The S1 motif domain of Helicobacter pylori ribonuclease R presented a chemically mixed site. The nonpolar side chains of V11, L13 and L42 lay among charged ones, including E14, K24, K30, K44 and E69, so a binder had to cover hydrocarbon without leaving polar groups unpartnered. All structures and binding outcomes here were predicted from models, not measured.

Target sequence: LELLEKEFLGVVLEVKDWVVVGLKEFIGLKVLVKTNKVFKPLEKVRVTITHADLILGQVRGEITERIKEHVS

Starting nanobody sequence: QVQLQESGGGLVQAGGSLRLSCAGSGRTRSVEISAWFRQAPGKEREFVSSIWWDPDFLVYRDSVKGRFTIARDNAANAVYLQMNSLKPEDTAVYYCAAMLEGETSAYWGQGTQVTVSS

Residues were numbered sequentially along each chain, without an antibody numbering scheme. Each mutant was made from, and compared with, the best design so far, called the working design. All substitutions were in the binder.

L58I+G102I was predicted to impair binding severely. In CDR2, L58 had formed a backbone hydrogen bond with target G28, while G102 in CDR3 had only grazed target K44 and E69. The mutant could not be placed reliably on the target. Branched isoleucine may have restricted either loop's backbone, but the two effects were not separable.

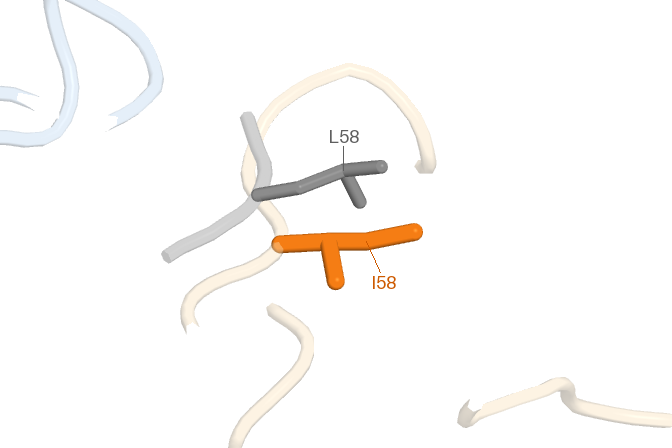
L58I, with the old side chain gray and the new one orange; target residues, blue in the close-ups, were too distant to be drawn here. In every panel, a dashed line is a polar contact in that particular model; the text counts only contacts that most of the models share.

Relative to the working design, E32Y+W52T+F57A+E103I gave a far poorer predicted binder. It removed the salt bridge from E32 in CDR1 to target K44, the CDR2 rings lying against target L9–V11 and K24, E25 and I27, and the side chain of E103 beside target E69. No dependable binding geometry emerged, and no single substitution could be blamed.

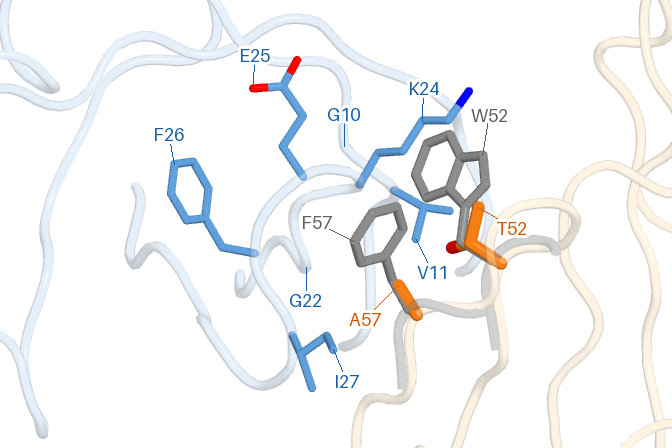
W52T and F57A, overlaid on the earlier design's pose, with target G10, V11, G22 and K24–I27.

In silico, L100I+A106G lowered affinity sharply. Of these CDR3 residues, A106 had rested against target L42, whereas L100 had made no consistent contact. The mutant's position on the target was again uncertain. Losing the alanine methyl group or altering the loop's shape could have been responsible, and the starting sequence remained the working design.

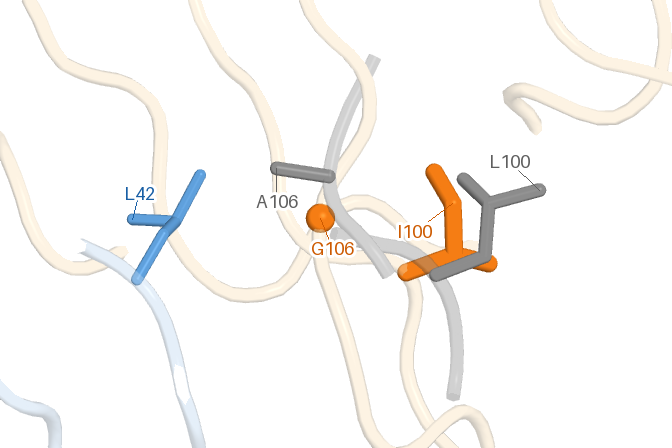
A106G and L100I with target L42.

Carrying I33F, the binder was predicted to bind better than the working design. Both side chains at this CDR1 position contacted target V11, but with phenylalanine, binder W52 also reached target L23, F57 reached target F26, and M99 reached V11. The like-charge approach of binder E103 to target E69 disappeared. The larger ring apparently seated the neighboring loops better, and I33F was carried forward.

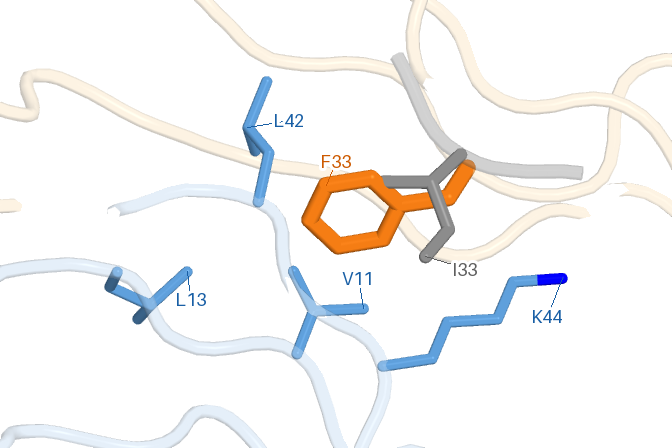
I33F with target V11, L13, L42 and K44.

The modeled consequence of T104D for complex formation was negligible. Threonine in CDR3 had lain against target I67, K68 and E69, which aspartate touched only lightly. Meanwhile, the backbone of binder E103 gained a hydrogen bond to target E69, and binder V59 met target G28. These changes may have offset one another, and the mutant was not kept.

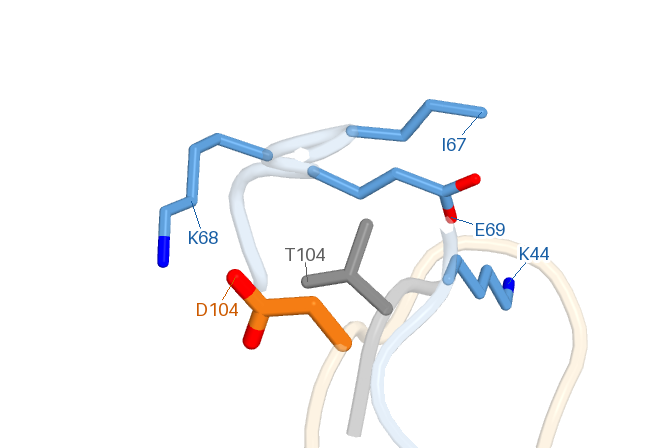
T104D with target K44, I67, K68 and E69.

With V59S included, the binder was expected to track the working design closely. Valine in CDR2 had covered target L13 and K30, whereas the smaller, polar serine only brushed target G28 and K30. The bond from binder L58 to G28 was lost, but binder W52 gained one to the backbone of target L23, possibly in compensation. Valine was retained.

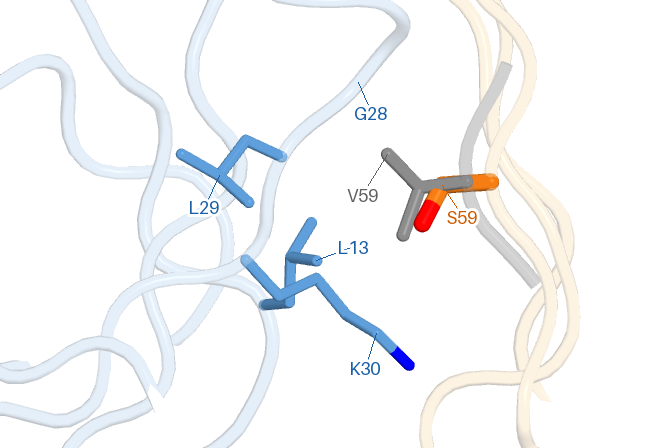
V59S with target L13, G28, L29 and K30.

F33W greatly weakened predicted binding. The indole kept contact with target V11 and extended to target L42, but binder V59, F57 and M99 lost contact with target L13, F26 and K44, respectively. Binder E103 again approached the like charge of target E69. Although binder W52 gained a hydrogen bond, tryptophan appeared too bulky to let the surrounding residues settle.

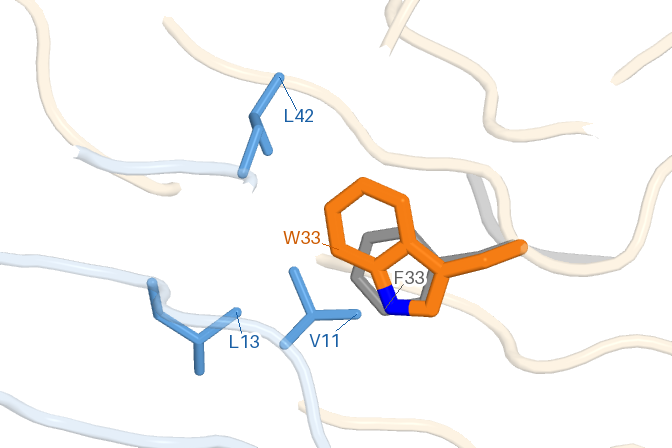
F33W with target V11, L13 and L42.

Against the working design, L58T+T104D produced a better binder in the model. T58 only skimmed target I27 and G28, without leucine's backbone bond, while D104 hydrogen-bonded to the backbone of target E69. The backbones of binder G102 and E103 also bonded to E69, and W52 to the backbone of target L23. Since T104D alone had been neutral, L58T presumably contributed, independently or in combination. Both substitutions were carried forward.

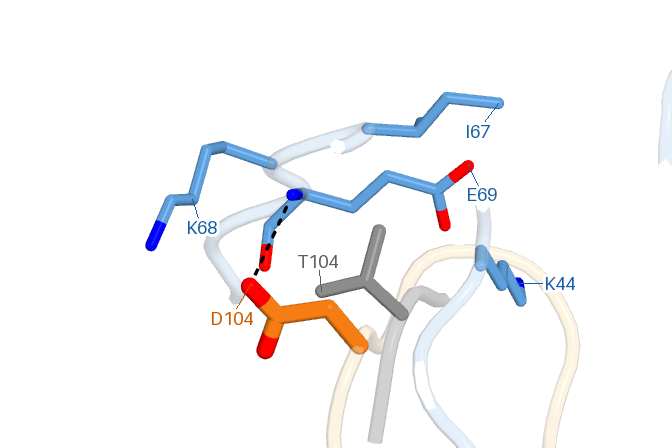
T104D with target K44, I67, K68 and E69.

R29H+G102P lowered the computed affinity. Arginine in CDR1 had touched target V71, and the backbone of G102 had bonded to target E69; neither replacement kept a stable contact. Binder E103 also lost its backbone bonds to target K44 and E69. Proline lacks an amide hydrogen and constrains a loop, which could explain these losses, although R29H was not tested separately.

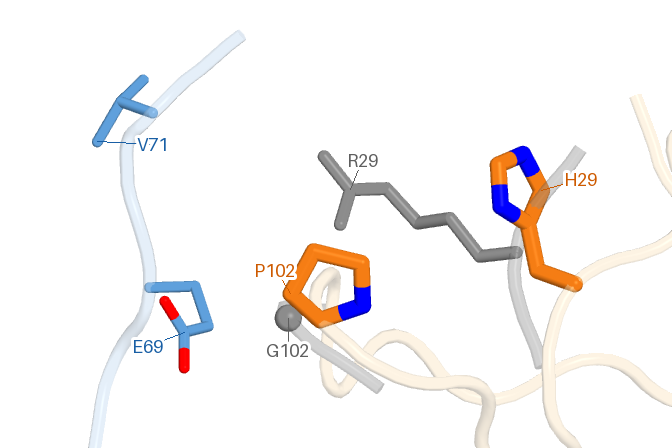
G102P and R29H with target E69 and V71.

Bearing E32D+F57W+T58I+A97G, the binder was predicted to bind far worse than the working design. D32 kept the salt bridge to target K44 and added one to target K24, W57 met the same residues as phenylalanine, and G97, like alanine, scarcely reached target L42. I58 made no lasting contact, binder V59 left target L13, and binder E103 lost its bond to target E69. These modest changes did not clearly explain so large a decline.

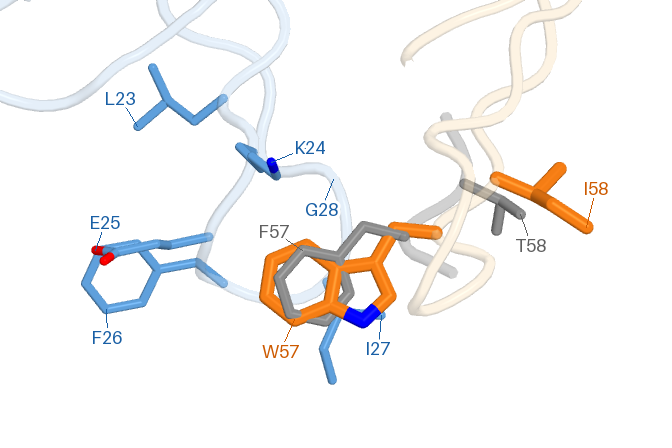
F57W and T58I with target L23 through G28.

For F33Y+P55I, the predicted effect on complex formation was a loss. Y33 contacted target V11 and L42, while I55 in CDR2 pressed against target K24, which proline had hardly touched. Binder D54 gained a salt bridge to K24, but W52 lost its contacts with target G10 and L23, and binder E46 neared the like-charged target E14. Either the added hydroxyl or the removal of proline may have displaced W52.

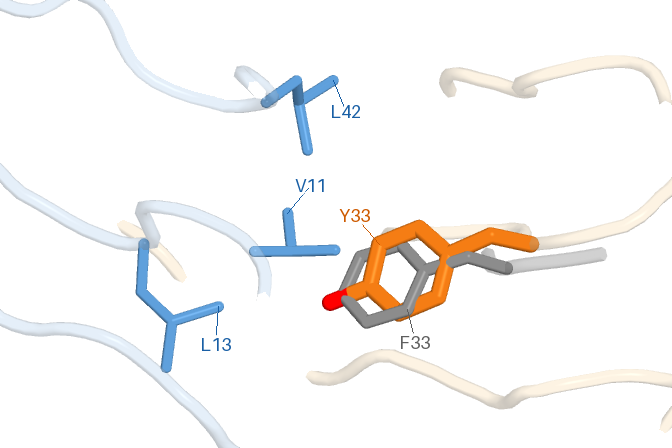
F33Y with target V11, L13 and L42.

As long as E103Y was the only substitution, the binder was expected to match the working design. Tyrosine preserved the backbone hydrogen bonds to target K44 and E69 and the contact with target V71. Bonds made by the main chain need no particular side chain, which may explain the tolerance. Glutamate was retained.

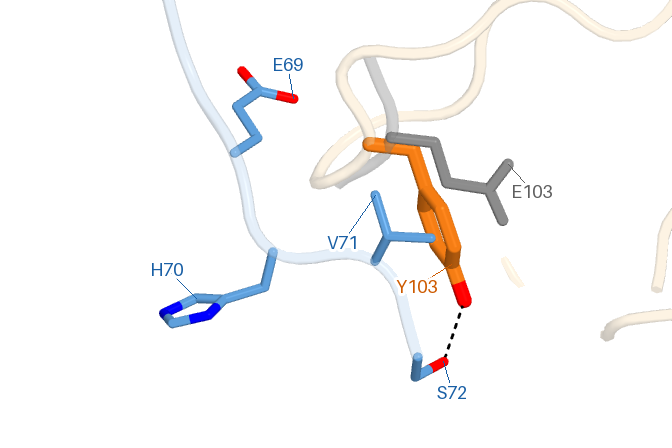
E103Y with target E69, H70, V71 and S72.

W52F+F57S+S105D+A106P was predicted to improve binding. F52 lay against target G10, V11, G22, L23 and K24, giving up tryptophan's contact with target L9 and its bond to the L23 backbone. S57 replaced aromatic packing with a hydrogen bond to the backbone of K24. Position 105 remained without a stable contact, P106 stayed against target L42 as alanine had, and binder F33 also reached L42. A closer CDR2 fit or a stiffer CDR3 may have helped, but neither was isolated. All four substitutions were carried forward.

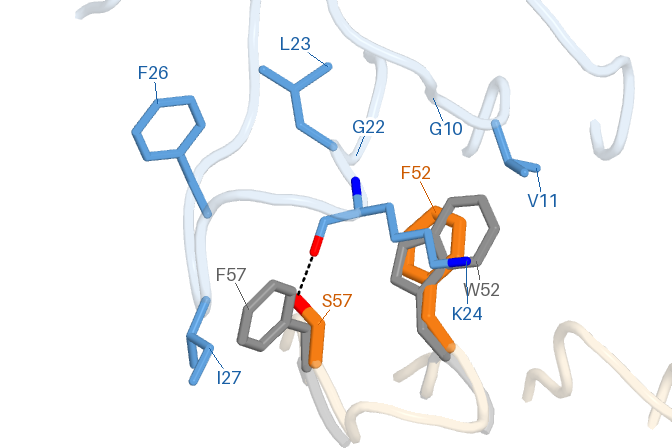
W52F and F57S with target G10, V11, G22, L23, K24, F26 and I27.

Compared with the working design, F52I yielded a much poorer predicted binder. Isoleucine still touched target V11 and K24 but no longer covered target G10, G22 or L23. Binder M99 also lost contact with target V11, L42 and K44. Glycines leave the target's backbone exposed, and a flat ring probably fitted that surface better than a branched side chain did.

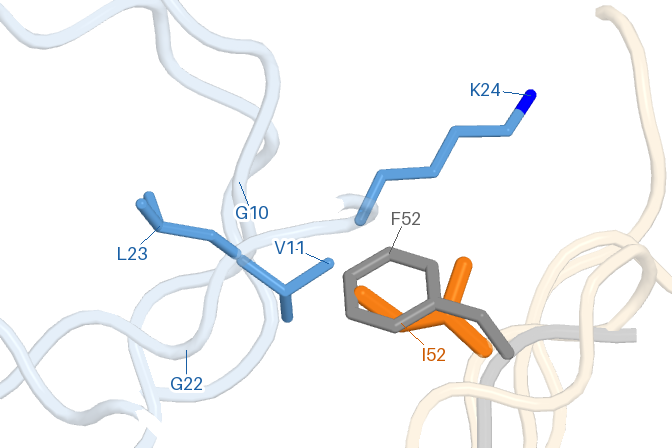
F52I with target G10, V11, G22, L23 and K24.

In silico, E103R left affinity essentially unchanged. The backbone bond from position 103 to target K44 disappeared, as did that from binder L100, and arginine made only glancing contact with target K44 and E69. Reversing the charge near E69 thus brought no net predicted benefit, and the mutant was not kept.

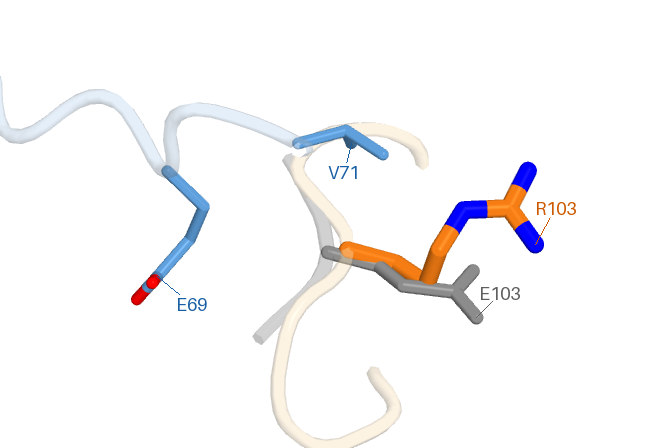
E103R with target E69 and V71.

Carrying E103D, the binder was predicted to bind like the working design. The shorter acid only grazed target E69, and the same backbone bonds to target K44 were lost. Together with the tyrosine and arginine mutants, this suggested that neither the side chain at 103 nor those bonds were decisive.

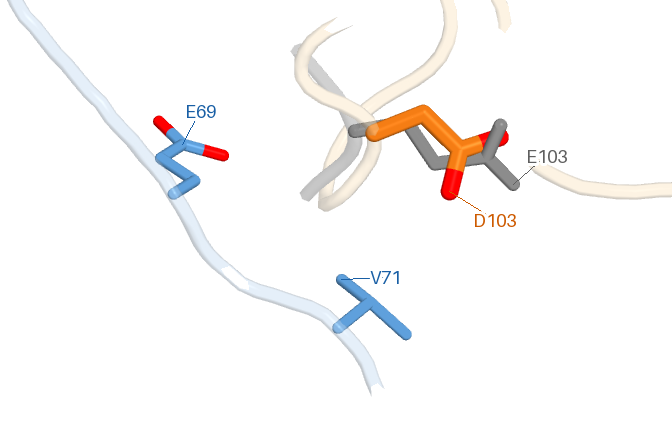
E103D with target E69 and V71.

The best design overall was I33F+W52F+F57S+L58T+T104D+S105D+A106P. Its predicted binding was far better than that of the starting nanobody, and its interface was modeled with confidence.

Final sequence: QVQLQESGGGLVQAGGSLRLSCAGSGRTRSVEFSAWFRQAPGKEREFVSSIFWDPDSTVYRDSVKGRFTIARDNAANAVYLQMNSLKPEDTAVYYCAAMLEGEDDPYWGQGTQVTVSS

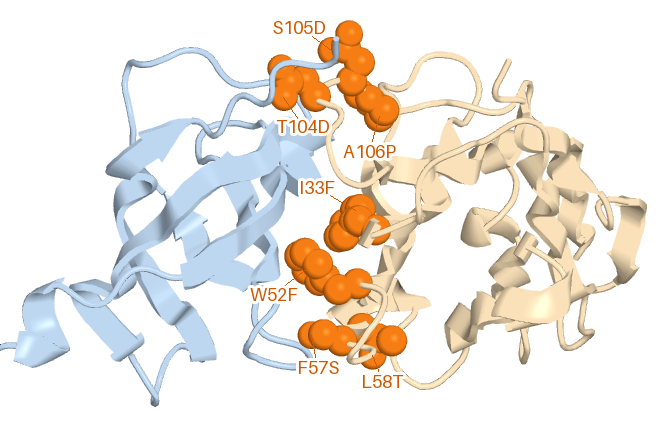
The final complex, with the target pale blue, the binder pale orange and the side chains that differ from the start as orange spheres.

The predictions favored aromatic rings of moderate size around target V11: phenylalanine at binder position 33, also reaching target L42, and at 52, covering target G10 and G22–K24. Binder M99, P106 and the framework residues F37 and W108 surrounded L42, while F47 and V59 covered target L13. Salt bridges joined binder E32, R61 and D62 to target K44, E14 and K30, respectively, although none was tested alone. The favored combinations placed small polar residues at 57 and 58, bonded in the final model to the backbone of target K24 and G28, and aspartate at 104, bonded to the backbone of target E69. Position 103 tolerated varied side chains, and 59 accepted serine.

The predictions argued most directly against tryptophan at binder position 33 and isoleucine at 52. Tyrosine at 33, isoleucine at 58, glycine at 106 and replacements of G102 also warranted caution, though they appeared only alongside other substitutions.